The target is a MarR family DNA-binding transcriptional regulator from Kaistia soli.

Target sequence: MPPHNDDAMNAHDPLIGALLRAPAHAIHRRVIGELNAAGFKELRLPHVPVLQFPGPDGVRPAVLAERTGMSKQAINQLLRSLETTGYITRSDVEGDGSARVIRFTKRGHAAFRRIVEIQREIERDWRAELGAADFATLKSLLLRAWGNPRLS

Starting minibinder sequence: DAEDLLLAAEWEGENSVLIDLMRDAQRRAEALGLPPLTEAEEDALRARAAALFERFLRRHDPDDPDGFRAGFRRFKRDFERLVDRAARRVR

All structures and mutation effects described here are computational predictions, not measurements.

## Candidate 1: R69N

R69, in binder helix 3, rests against target P56 and hydrogen-bonds to its backbone. R69N is predicted to be severely damaging. No reliable binding geometry emerges, so the new contacts are unknown, but asparagine is probably too short to reproduce the arginine's hold on this loop. The starting design remains the incumbent.

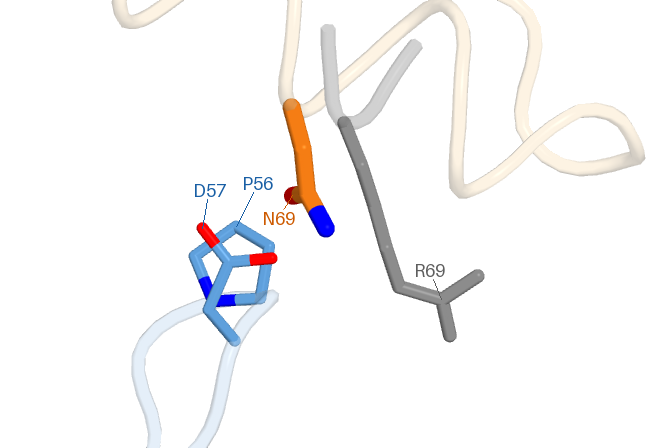
R69N overlaid on the incumbent's pose near target P56 and D57, with the old side chain gray, the new one orange and target residues blue. Each close-up shows one of several predicted models, with close polar atoms joined by dashes; the text follows the consensus of the predictions, so the two can differ.

## Candidate 2: A8K/I19V

In binder helix 1, A8 lies against target G55 and P56, while the backbone of I19 hydrogen-bonds to target W146. A8K/I19V ranks far worse than the incumbent and cannot be placed on the target with confidence. A long, charged lysine may fit badly where alanine sat close to the loop, although the valine could also contribute.

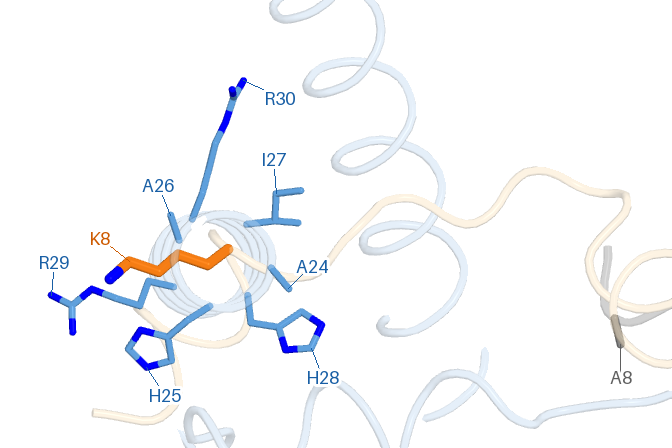
A8K overlaid on the incumbent's pose, with target residues A24 through R30 drawn.

## Candidate 3: F72S

F72S removes an aromatic ring in binder helix 3 that contacts target P56. Predicted affinity decreases sharply, and the binder's position becomes uncertain. Aromatic rings pair well with proline, and a small, polar serine probably leaves that surface uncovered.

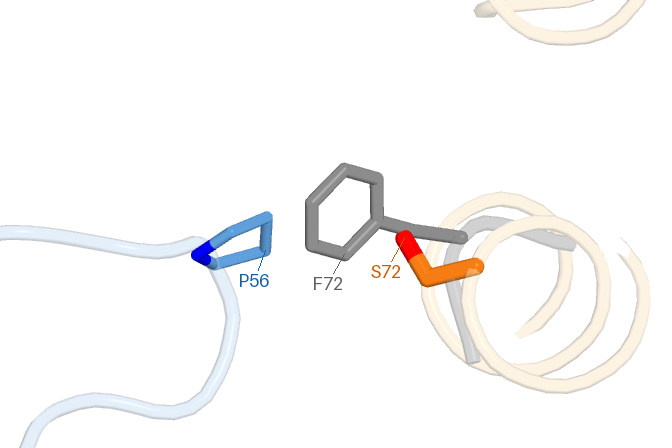
F72S overlaid on the incumbent's pose beside target P56.

## Candidate 4: I19S/R73I

This pair changes binder I19, whose backbone bonds to target W146, and binder R73 in helix 3, which forms a salt bridge with target D57. The candidate is a poorer predicted binder. Both new residues still touch their partners, but neither polar interaction survives, and binder E12 leaves target G55. A new salt bridge from binder K76 to target D57 and a backbone hydrogen bond between binder R23 and target G147 apparently fail to compensate. Either mutation could be responsible.

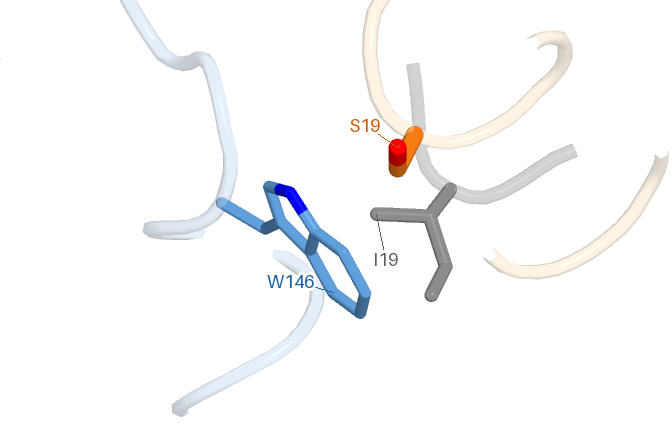
I19S beside target W146.

## Candidate 5: I19T

I19T alone puts a smaller, more polar side chain at the binder position whose backbone bonds to target W146. It ranks worse than the incumbent. T19 touches the tryptophan without the hydrogen bond, and the binder shifts, separating its A9 from target P56 and its R23 from target G147. Isoleucine's nonpolar bulk may help seat the helix, which would explain how a side-chain change disturbs a backbone bond.

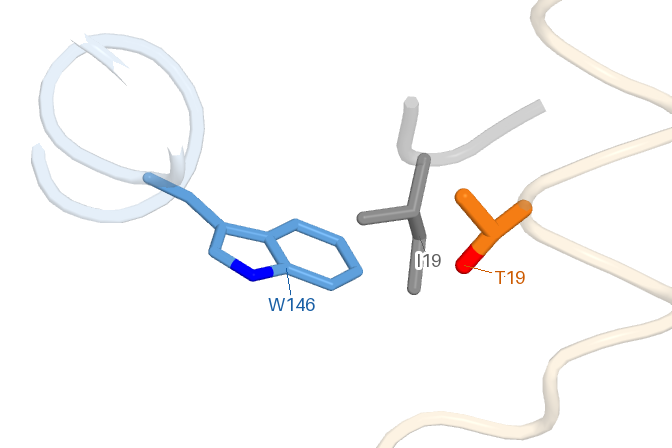
I19T beside target W146.

## Candidate 6: L5M/Q26I

These mutations lie far apart on binder helix 1, where L5 contacts target P56 and Q26 contacts target P149. Together they are predicted to destabilize the complex substantially. Each new residue keeps its proline partner, yet the binder moves: its A8 loses target P56, its R23 loses target G147, and its I19 no longer bonds to target W146. The cost seems to lie in this displacement, which cannot be assigned to one mutation.

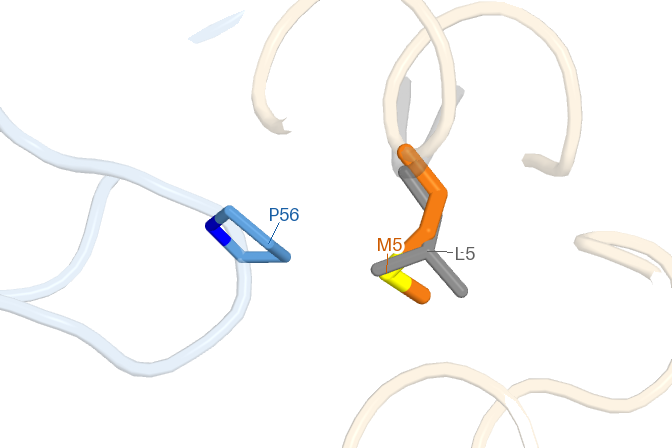
L5M beside target P56.

## Candidate 7: S16N/M22R

In binder helix 1, S16 only grazes target R67, and M22 makes marginal contact with target W146 and G147. S16N/M22R is predicted to be advantageous and becomes the incumbent.

N16 hydrogen-bonds to the backbone of target Q52. R22 bonds to the backbone of target R144 and lies against R144, G147 and N148. Asparagine reaches farther than serine, and arginine supplies hydrogen-bond donors that methionine lacks, so both plausibly turn loose contacts into specific ones. Their separate contributions are unresolved.

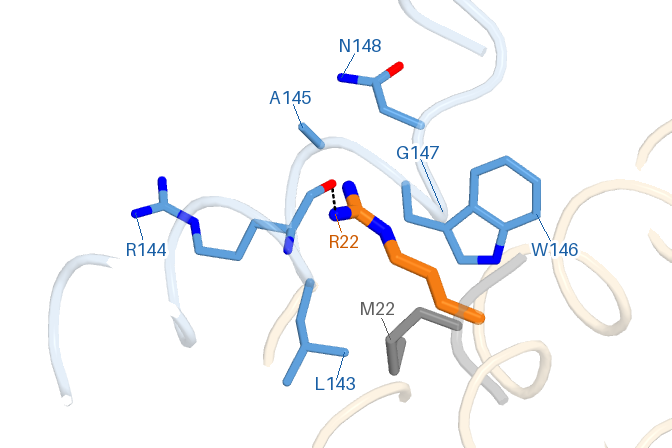
M22R with the target segment from L143 to N148.

## Candidate 8: Q26N

Q26N shortens the binder side chain resting on target P149 by one methylene while keeping its amide. Predicted affinity increases, and the mutation is carried forward with S16N/M22R.

N26 retains the proline contact and adds a hydrogen bond to the backbone of target G147, suggesting that the shorter amide is better positioned. Farther along the helix, binder A8 and W11 now meet target P54, and binder E12 bonds to the backbone of target G55. These gains appear to outweigh the loss of binder A8's contact with target P56 and binder R73's salt bridge with target D57.

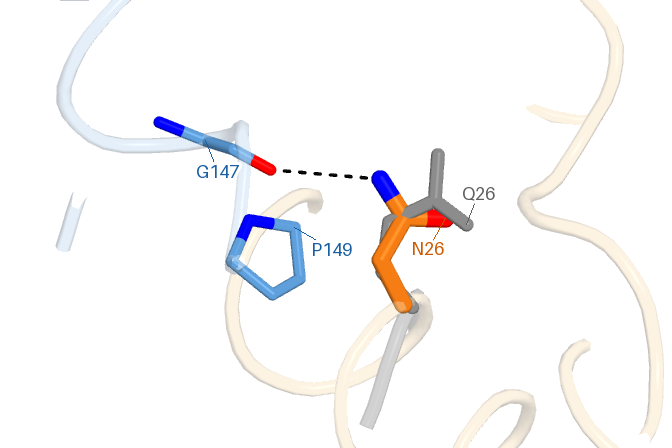
Q26N with target G147 and P149.

## Candidate 9: R69M

In the incumbent, binder R69 bonds to the backbone of target P56 and touches P56, D57 and the similarly charged R103. Replacing it with methionine gives a poorer predicted binder. M69 still contacts target P56 and D57 but cannot donate the hydrogen bond. The newly gained contacts with target P54 and the bond to target G55 also disappear. As with R69N, the result suggests that a long hydrogen-bond donor matters here, even at the price of some charge repulsion.

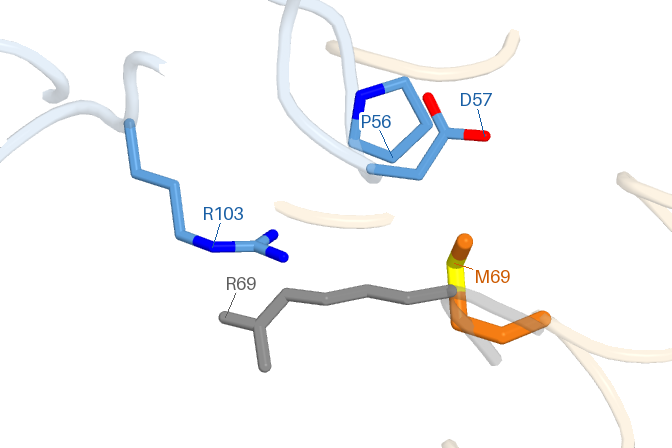
R69M with target P56, D57 and R103.

## Candidate 10: A8D/W11E

Binder A8 touches target P54. Binder W11 bonds to the backbone of target Q52 and nestles among Q52, P54, F112, V116 and Q119. A8D/W11E is predicted to be highly damaging. The binder adopts a different pose in which neither new residue holds a consistent contact. Carboxylates are probably ill suited to this largely nonpolar patch, and glutamate cannot replace the indole's broad surface, but the two effects are not separated.

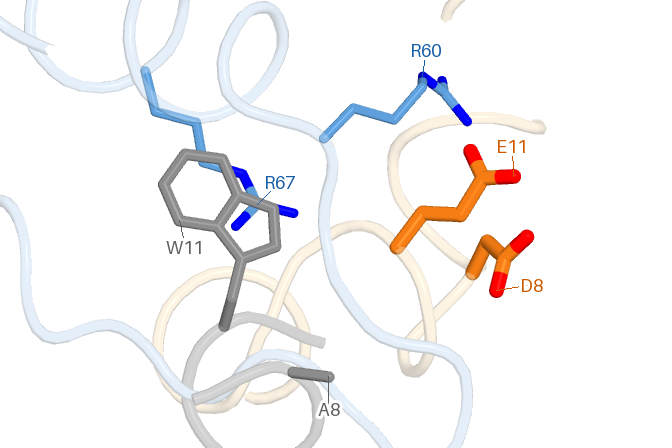
A8D/W11E with the incumbent overlaid on the new pose, showing target R60 and R67.

## Candidate 11: R23I

R23, in binder helix 1, lies along target W146 and G147 and hydrogen-bonds to target S152. With R23I, predicted affinity decreases. Isoleucine preserves the packing but not the bond, and binder R27 also loses its bond to the backbone of target S152. Nonpolar contact alone seems insufficient to secure this end of the target.

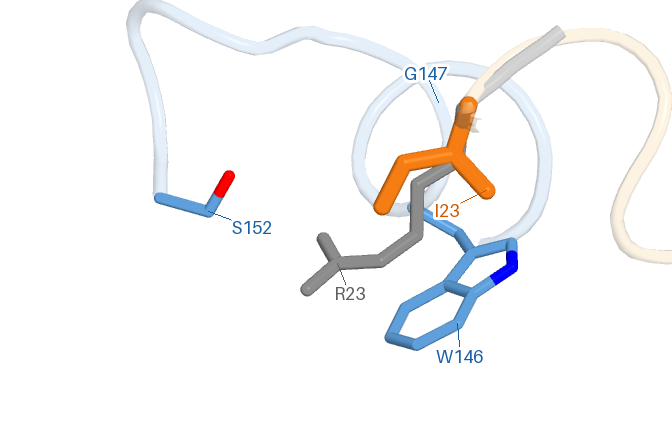
R23I with target W146, G147 and S152.

## Candidate 12: N16G

Binder N16 bonds to the backbone of target Q52, touches target F53 and uses its own backbone to bond to target R67. N16G is predicted to destabilize the complex. Of these interactions, glycine keeps only the last. The result is consistent with a useful role for the asparagine amide, although glycine may also loosen the helix.

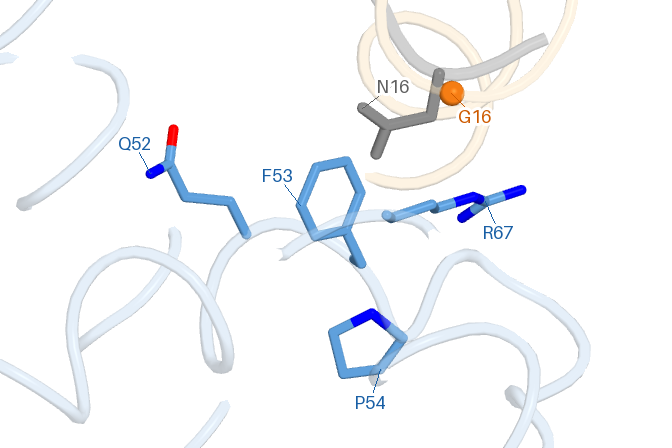
N16G with target Q52, F53, P54 and R67.

## Candidate 13: A9G

A9G deletes a methyl group in binder helix 1 that touches target P56. The candidate ranks far worse, and no dependable pose is obtained. One small contact hardly explains so large an effect, and glycine's low helix propensity may add to the penalty.

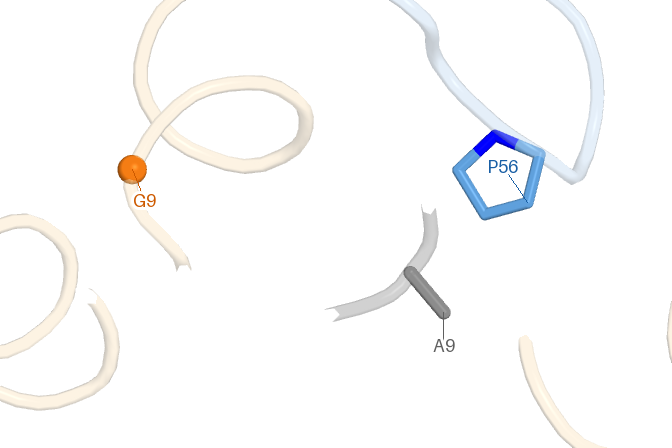
A9G overlaid on the incumbent's pose beside target P56.

## Candidate 14: R23A/R27Q

Binder R23 and R27, one helical turn apart, both hydrogen-bond to target S152. The first also contacts target W146 and G147, and the second target P149. R23A/R27Q is a poorer predicted binder than the incumbent. A23 reaches only the tryptophan, and Q27 has no persistent partner. As with R23I, losing the bonds to target S152 is a likely cause, though interactions with target P54 and G55 also change.

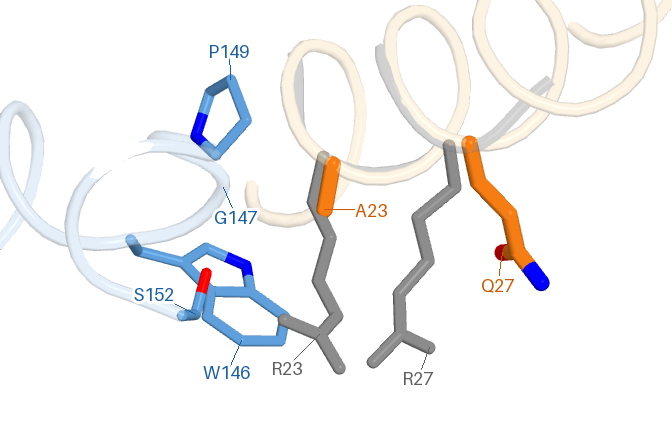
R23A/R27Q with target W146, G147, P149 and S152.

## Candidate 15: F72W/K76A

In binder helix 3, F72 contacts target P56 and D57, and K76 forms a salt bridge with that aspartate. F72W/K76A is predicted to be tolerated, ranking about level with the incumbent, which is retained.

W72 still covers target P56, whereas A76 makes no lasting contact. Elsewhere, binder R23 gains a salt bridge with target E66, while binder N26 and R27 lose hydrogen bonds. Set beside F72S, this suggests that either aromatic ring can serve at position 72 and that the lysine is dispensable, although opposing effects could be cancelling.

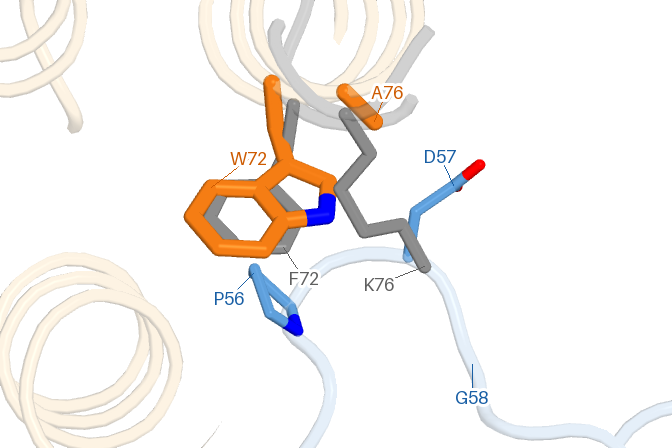
F72W/K76A with target P56, D57 and G58.

## Candidate 16: A8M/N16L

Binder A8 sits against target P54, while binder N16 engages target Q52, F53 and R67. With A8M/N16L, predicted affinity decreases greatly. M8 reaches target G55, P56, F104, H109 and F112, but L16 loses the asparagine's hydrogen bonds and merely brushes target R67. Binder A9 also parts from target P56, and binder W11 from target P54 and Q119. Methionine may crowd its neighbors out of place, the missing amide may be decisive, or both may matter.

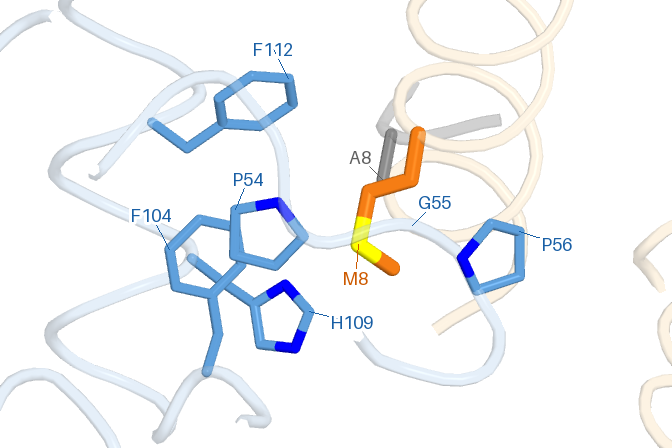
A8M with target P54, G55, P56, F104, H109 and F112.

## Final design and target preferences

The best design is candidate 8, which carries S16N/M22R/Q26N. It ranks far better than the starting design, and its interface is predicted with confidence.

Final sequence: DAEDLLLAAEWEGENNVLIDLRRDANRRAEALGLPPLTEAEEDALRARAAALFERFLRRHDPDDPDGFRAGFRRFKRDFERLVDRAARRVR

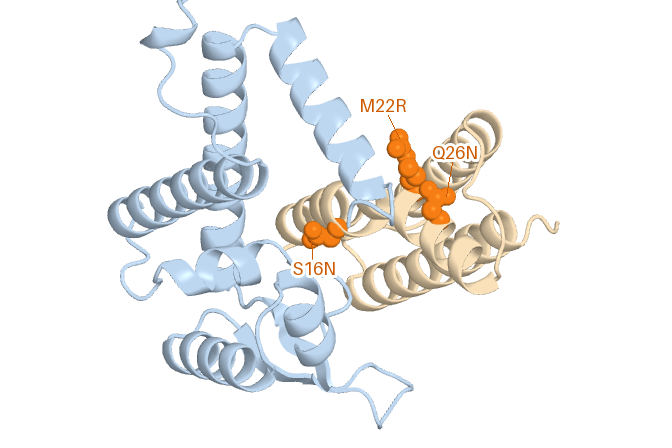
The final complex, with the target pale blue, the binder pale orange and side chains that differ from the start shown as orange spheres.

The predictions favor a binder that grips the target's F53–D57 loop with helices 1 and 3 while helix 1 extends to the target's C-terminal segment. Binder L7 and W11 supply nonpolar bulk against target F112 and V116, and binder D4 pairs with target R113. At the loop, the favored binder residues are alanines at 8 and 9, an aromatic ring at 72, and arginine at 69 to bond to the backbone of target P56.

Further along helix 1, the predictions favor polar side chains that reach the target backbone, namely asparagine at 16 for target Q52 and at 26 for target G147. They also favor isoleucine at 19 against target L143, and arginines at 22, 23 and 27 along target R144–S152.

Changes to avoid in the binder are glycine at 9 or 16, serine at 72, threonine at 19, and loss of the arginine at 23 or 69. Large or charged residues at 8 and an acidic residue at 11 also appear unfavorable, although that evidence comes only from paired mutations.